# Interface edits in a minibinder modelled against a head-tail adaptor protein

The target was a head-tail adaptor protein, or possibly one domain of it, with the sequence: MTALYGDTVTILRAGYLVDKYGNPTSQRDWANATRTPVSGVSVQPDVSTEATGDRGTITTGWRLFTPKGRDLDLLATDRVEFDGMALEVDGEIARYRVSGRVHHVEARLKRVTG

The starting design was an 88-residue minibinder: GAIEIVKEQKEKLKEVENEEDVDEAIEDMIFGVEEEGLPAKLINKIHDAFRDFVLENNGDDDEDGIIDPELTKDQAIEFADILLEILQ

This is the structural model for those sequences.
């Protein structure tokens, strides 16, 4: 059996593109993003079962979990590469603490379109 | 399996005397169950249930997404029973 926290992801963090006049735009410069590999995490498919009778399970996204005591330097504006997929953070990152210590981190991820 | 892990950890919780041991027992319960190779749907349901339970009982989900469980022994035992119900 493979270890539950045996996944590796790459966190991509980008600044903003600048236009021809040197002004920052609202678009991220993903081609020059900082790439930080992170091992020892768990990436699980997030499966939707709709009550409408839709056929089968559909992977709507993924969840990223850290193990006990592990923090994660992930921002809601970062992207995550996993298993050849380009993913982005979907919503808020949940950061669990217990007694002032990091318990674990959970993030929802969705596929980047384009 | 997973049900027996929860029952074992629930019994360990009854003997815990300090806050740090309660915290560790909760982590062992949740993450130990996941190591049994549960389907992703069930793993996600367990984590949703834990988040909901923590927020209901210790109730301060600040706007930064920081969740601070601070469960008592009795609350952790109660969550163990909820987890057993989920796993049935």
């Amino acid at each position: 059996m493979t270890a539950l926290y045996g996944d590796t992801v790459t966190i991509l963090r980008a600044g903003y593109l600048v236009d021809k006049y040197g002004n920052p735009t609202s678009q991220r410069d993903w081609a020059n993003a900082t790439r930080t590999p992170v091992s020892g995490v768990s990436v699980q498919p997030d499966v939707s079962t709709e009550a409408t009778g839709d056929r089968g399970t559909i992977t709507t996204g993924w969840r990223l979990f850290t193990p006990k005591g592990r923090d994660l330097d992930l921002l809601a504006t970062d992207r995550v590469e996993f298993d050849g997929m380009a993913l982005e953070v979907d919503g808020e990152i949940a950061r669990y603490r217990v007694s002032g210590r990091v318990h674990h981190v959970e993030a929802r991820l969705k596929r980047v379109t384009g | 399996g997973a049900i027996e892990i929860v029952k074992e950890q629930k019994e360990k919780l009854k003997e815990v005397e300090n806050e740090e041991d309660v915290d560790e027992a909760i982590e062992d319960m949740i993450f130990g169950v996941e190591e049994e190779g549960l389907p992703a749907k069930l793993i996600n349901k367990i984590h949703d249930a834990f988040r909901d339970f923590v927020l209901e009982n210790n109730g301060d989900d600040d706007e930064d997404g920081i969740i601070d469980p601070e469960l008592t022994k009795d609350q952790a035992i109660e969550f163990a029973d909820i987890l057993l119900e989920i796993l049935q």

The site consisted of target strands bearing Gln44, Arg63, Phe65, Arg95 to Val98, His103 and His104, with neighbouring loops supplying Leu4, Tyr5 and Lys68. The binder met it with helices 2 and 3, a short strand and the adjoining loops.

All structures and binding outcomes described here were predicted by computer, and none was measured. Each mutant was built on and compared with the baseline, the best design up to that point.

## 1. D48Q/I66W

Binder Asp48 formed a salt bridge with target Arg63, and binder Ile66 packed against target Arg97. The mutant was a poorer predicted binder and had no reliable pose. Removing the charge or enlarging the strand residue could each have been responsible.

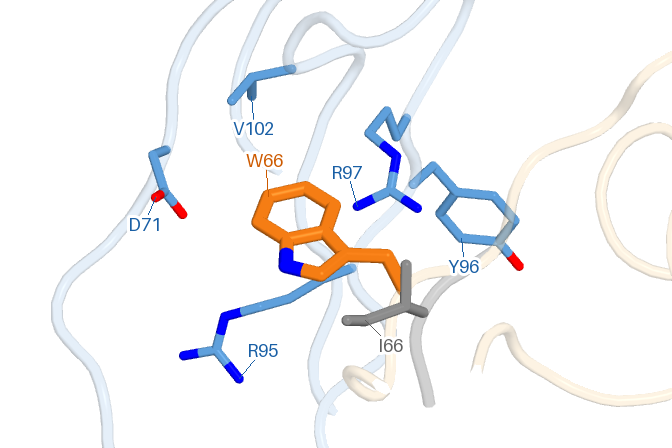
I66W is shown near target Arg95, Tyr96 and Arg97, with the old side chain gray, the new one orange and target residues blue. Throughout, dashed lines are the polar contacts of just the one model drawn; the text follows the consensus of the predictions, so the two can differ.

## 2. E24M/H47W/D68W

Binder Glu24 paired with target Lys68, while the binder's His47 rested on target Phe65 and its Asp68 grazed target Arg97. Together the edits were expected to reduce affinity. No dependable pose emerged, so the removed salt bridge could not be distinguished from crowding by the tryptophans as a cause.

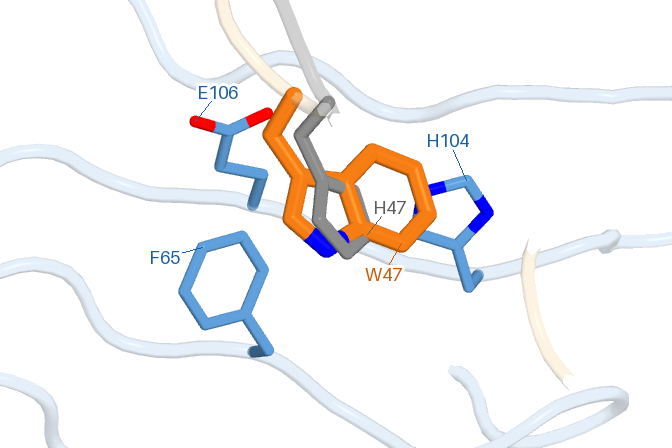
H47W is shown with target Phe65, His104 and Glu106.

## 3. E19D/D23E

In helix 2, binder Glu19 had no stable target contact, and Asp23 packed against target Val98. The pair gave a predicted gain and became the baseline. Asp19 also lacked stable contacts, and Glu23 only brushed target Val98 and His103. However, binder Ile43 now packed on target Gln44, and binder Pro69 on target Tyr96 and His103, suggesting a slightly different seating that could not be assigned to either edit.

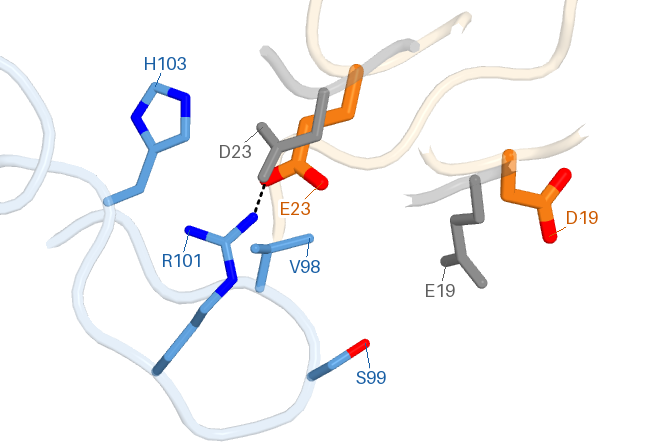
D23E and E19D are shown with target Val98, Ser99, Arg101 and His103.

## 4. A40Y

Binder Ala40, in helix 3, lay against target Gln44 and Pro45. Its replacement produced a large predicted loss. Tyrosine packed on the same two residues, so the contacts did not explain the result.

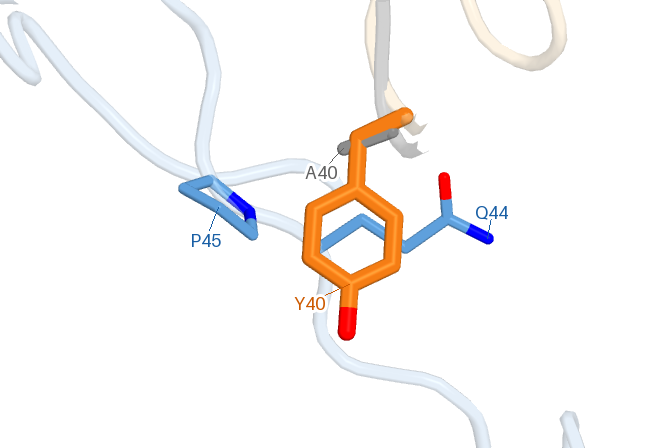
A40Y is shown with target Gln44 and Pro45.

## 5. E34K

Binder Glu34, in helix 2, packed on target Leu4 and hydrogen-bonded to target Tyr5. Lysine was predicted to destabilize the complex severely, and its placement was uncertain. It cannot accept a hydrogen bond as glutamate does, and its charge probably suited this arginine-rich site poorly.

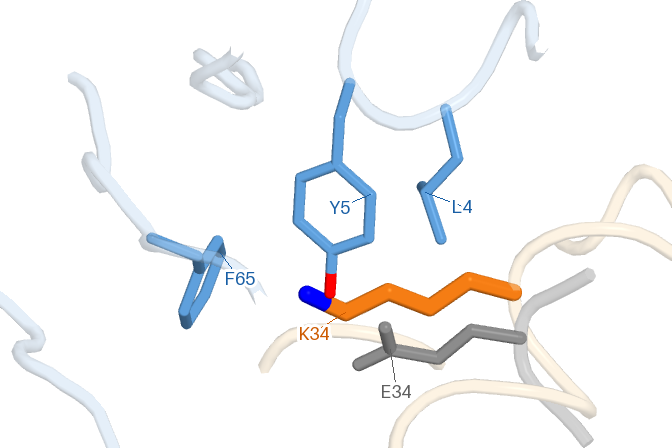
E34K is shown with target Leu4, Tyr5 and Phe65.

## 6. D48E

In the baseline, binder Asp48 formed salt bridges from helix 3 to target Arg63 and Arg108. Lengthening it by one methylene was expected to reduce affinity sharply, and no credible pose remained. Since the charge was conserved, the exact reach of the carboxylate probably mattered.

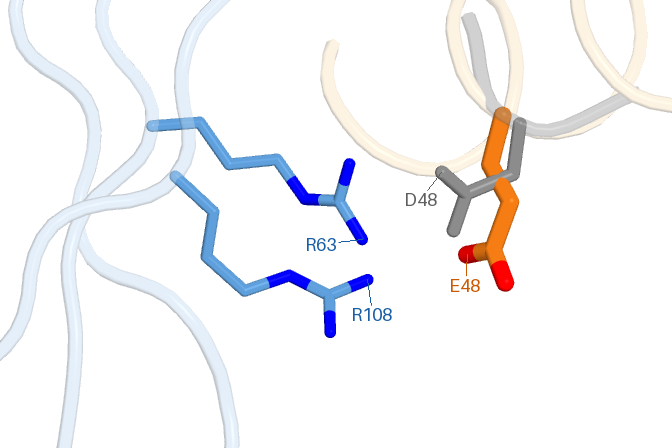
D48E is shown with target Arg63 and Arg108.

## 7. I66D

Ile66, in the binder's strand, packed against target Arg97. The aspartate mutant was a far poorer predicted binder, without a trustworthy pose. Although an acid might pair with arginine, aspartate offers little nonpolar surface and favors strands much less than isoleucine, which may have outweighed any attraction.

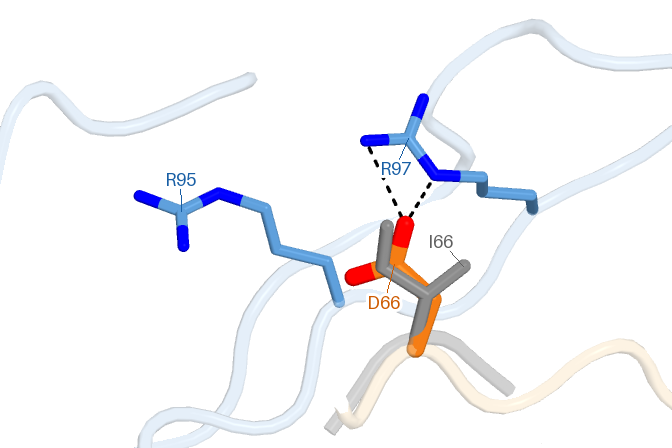
I66D is shown with target Arg95 and Arg97.

## 8. E27D/A40Y/P69I

Binder Glu27 packed and formed a salt bridge with target Lys68, and hydrogen-bonded to target His103. Binder Ala40 touched target Gln44 and Pro45, and binder Pro69 lay on target Tyr96, Val98 and His103. The combination was predicted to stabilize the complex and was carried forward.

Asp27 gave up the salt bridge but kept its other contacts, and Tyr40 retained alanine's partners. Ile69 preserved the packing and added a backbone hydrogen bond to target Arg97, plausibly through the amide hydrogen that proline lacks. Binder Glu23 also gained a hydrogen bond to target Ser99. No edit could be credited individually, and A40Y alone had been strongly unfavorable.

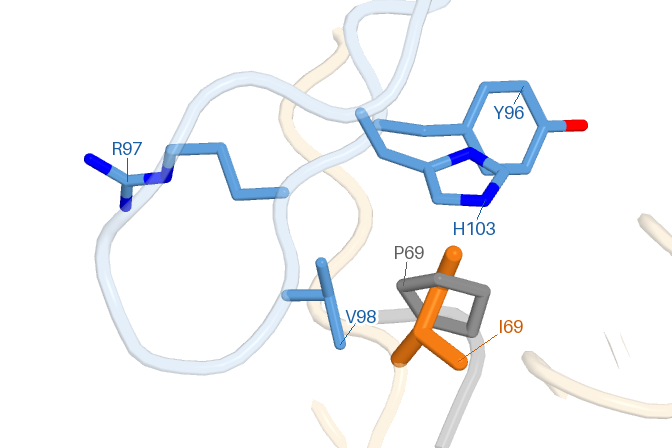
P69I is shown with target Tyr96, Arg97, Val98 and His103.

## 9. E34M/R51I/G65D

Binder Glu34 engaged target Leu4 and Tyr5, binder Arg51 packed on target Tyr96, and binder Gly65 made a backbone hydrogen bond with target Arg95. A large predicted loss followed, with no well-defined pose. Removal of glutamate's hydrogen bond, arginine's reach or glycine's flexibility might each have contributed.

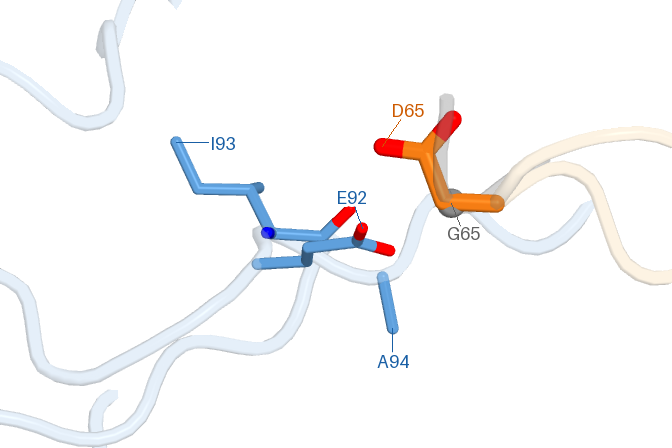
G65D is shown with target Glu92, Ile93 and Ala94.

## 10. I69K

Binder Ile69, in the loop after the strand, covered target Tyr96, Val98 and His103 and bonded to the backbone of target Arg97. Lysine was expected to reduce affinity greatly. The mutant could not be placed reliably, but a positive charge close to target Arg97 and His103 was a plausible cause.

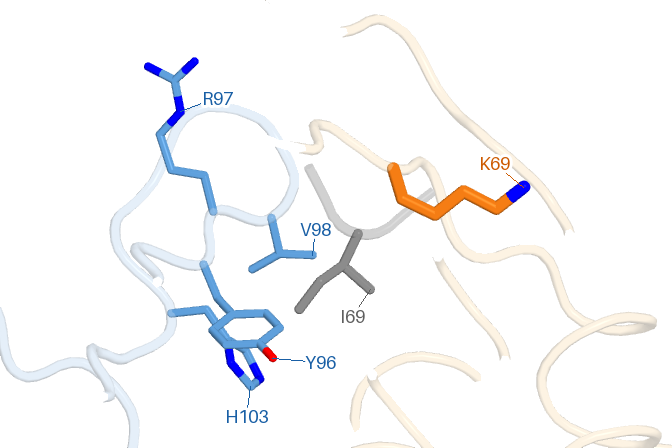
I69K is laid onto the earlier design's pose, with target Tyr96, Arg97, Val98 and His103.

## 11. I67D

Binder Ile67 paired through its backbone with target Arg95 and Arg97 and packed on target Tyr96. The edit was predicted to destabilize the complex markedly. Asp67 formed a salt bridge with target Arg97, but isoleucine's contacts disappeared, as did the backbone bond between binder Gly65 and target Arg95. One ion pair apparently could not replace the strand pairing.

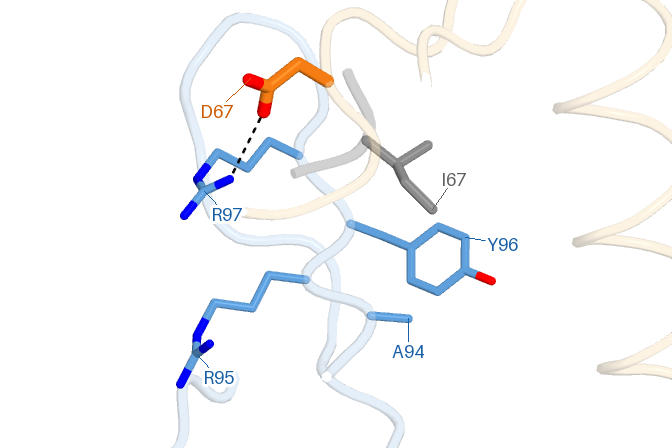
I67D is shown with target Ala94, Arg95, Tyr96 and Arg97.

## 12. E34N/Y40I/R51I

Binder Glu34 contacted target Leu4 and Tyr5, binder Tyr40 contacted target Gln44 and Pro45, and binder Arg51 contacted target Tyr96. This mutant was a much poorer predicted binder, and its pose was unresolved. Every replacement of Glu34 had now accompanied a large predicted loss, although only E34K isolated that position.

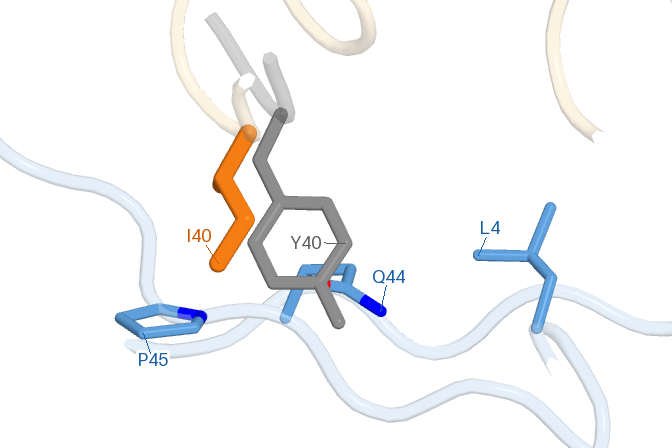
Y40I is shown with target Leu4, Gln44 and Pro45.

## 13. F31M

Binder Phe31, in helix 2, packed against target Lys68, His103 and His104. Methionine brought a predicted loss. It only skimmed target Lys68, and binder His47 no longer hydrogen-bonded to target Glu106, although binder Asp27 gained a salt bridge with target Lys68. A flexible chain seemed unable to cover the histidines as the flat ring had.

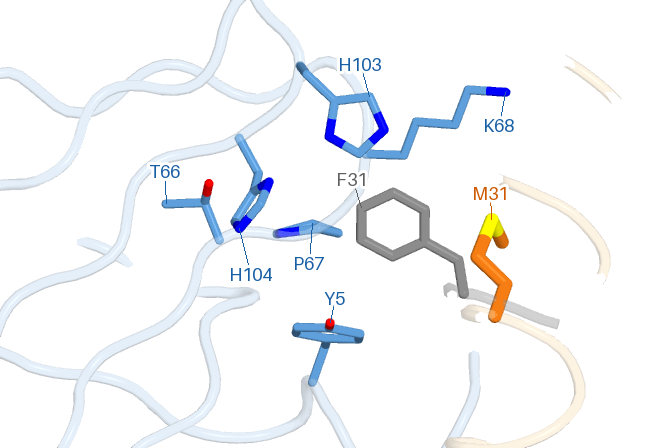
F31M is shown with target Pro67, Lys68, His103 and His104.

## 14. N44Q

Binder Asn44, in helix 3, packed against target Arg63. Glutamine was expected to enhance affinity substantially, and the mutant became the baseline. The longer side chain hydrogen-bonded to the target's own Gln44 and to the backbone of target Pro45 and Val47, while packing on target Val47, Arg63 and Phe65. The extra methylene probably brought the amide within reach of several partners at once.

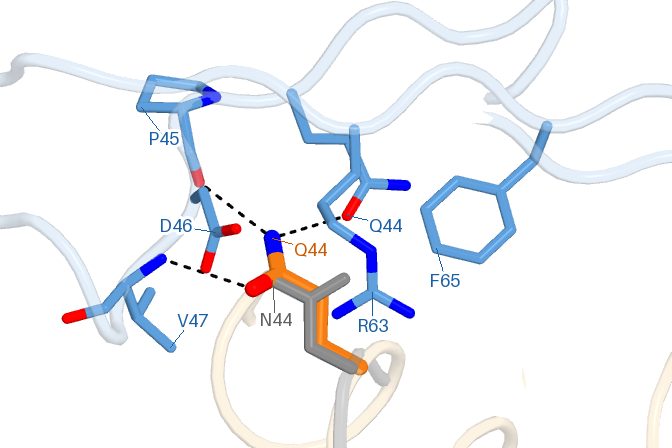
N44Q is shown with target Gln44, Pro45, Val47, Arg63 and Phe65.

## 15. F31L

Binder Phe31 now touched target Pro67 as well as Lys68, His103 and His104. The leucine mutant was a poorer predicted binder. Of these partners it kept only Lys68, and a renewed salt bridge from binder Asp27 to that lysine did not compensate. As with methionine, hydrophobicity without a ring appeared insufficient.

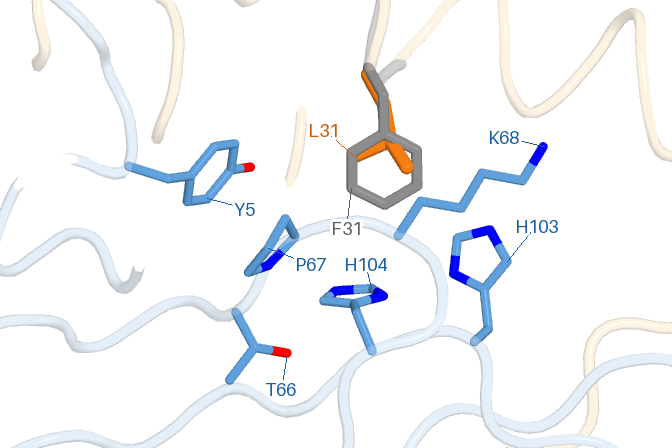
F31L is shown with target Pro67, Lys68, His103 and His104.

## 16. E23D/F31Y

Binder Glu23 packed on target Val98, hydrogen-bonded to Ser99 and paired with Arg101, while binder Phe31 lay against the target's Pro67, Lys68 and two histidines. Predicted affinity was essentially unchanged, and the baseline was retained. Asp23 kept only the Val98 contact. Tyr31 packed on target Lys68 and His103 and hydrogen-bonded to His104. This was consistent with a preference for an aromatic ring, although the two edits may have offset each other.

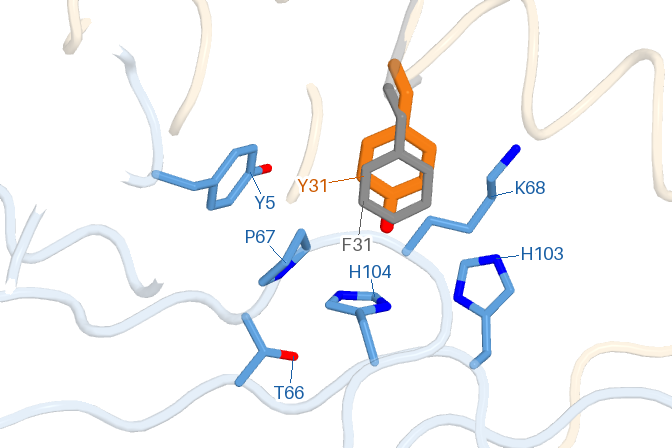
F31Y is shown with target Pro67, Lys68, His103 and His104.

## 17. D64K/I69S

Binder Asp64, in the loop before the strand, lightly touched target Glu92 and Ile93. Binder Ile69 packed on target Tyr96, Val98 and His103 and bonded to the backbone of Arg97. The pair gave no clear predicted gain or loss and was not kept. Lys64 packed on target Glu92. Ser69 shed isoleucine's packing but kept the backbone bond and added a side-chain bond to the same target residue. Hydrophobic bulk at position 69 therefore seemed dispensable, at least alongside Lys64.

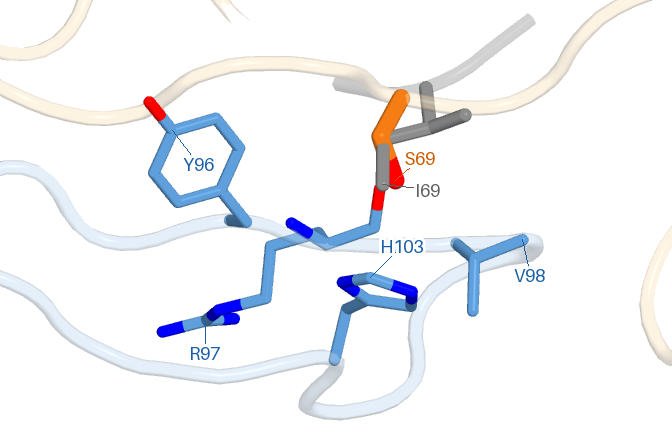
I69S is shown with target Tyr96, Arg97, Val98 and His103.

## The final design and the preferences of the site

Mutant 14 was the best design overall, carrying E19D/D23E/E27D/A40Y/N44Q/P69I. It was a far better predicted binder than the starting design, and its interface was modelled with confidence.

Its sequence was: GAIEIVKEQKEKLKEVENDEDVEEAIDDMIFGVEEEGLPYKLIQKIHDAFRDFVLENNGDDDEDGIIDIELTKDQAIEFADILLEILQ

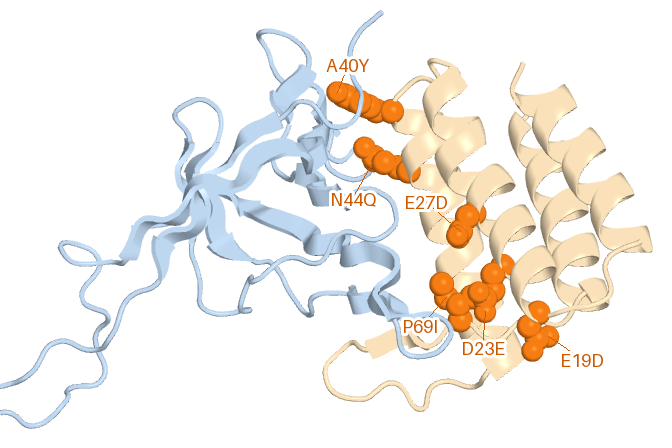
The final complex is shown with the target pale blue, the binder pale orange and side chains that differ from the start as orange spheres.

On binder helix 3, the predictions favored glutamine at position 44, reaching the target backbone at Pro45 and Val47, and aspartate at 48, facing target Arg63. On helix 2, they favored an aromatic ring at 31 against target His103 and His104, and glutamate at 34 beside target Tyr5. Along the binder's strand, they favored isoleucines at 66 and 67 and backbone pairing with target Arg95 and Arg97, extended by an uncharged residue with an amide hydrogen at 69. Support for the edits at binder positions 19, 23, 27, 40 and 69 came only from combinations.

The predictions disfavored lysine at binder positions 34 and 69, methionine or leucine at 31, glutamate at 48, and tyrosine at 40 introduced alone. They also disfavored aspartate at 66 or 67, despite the nearby target arginines.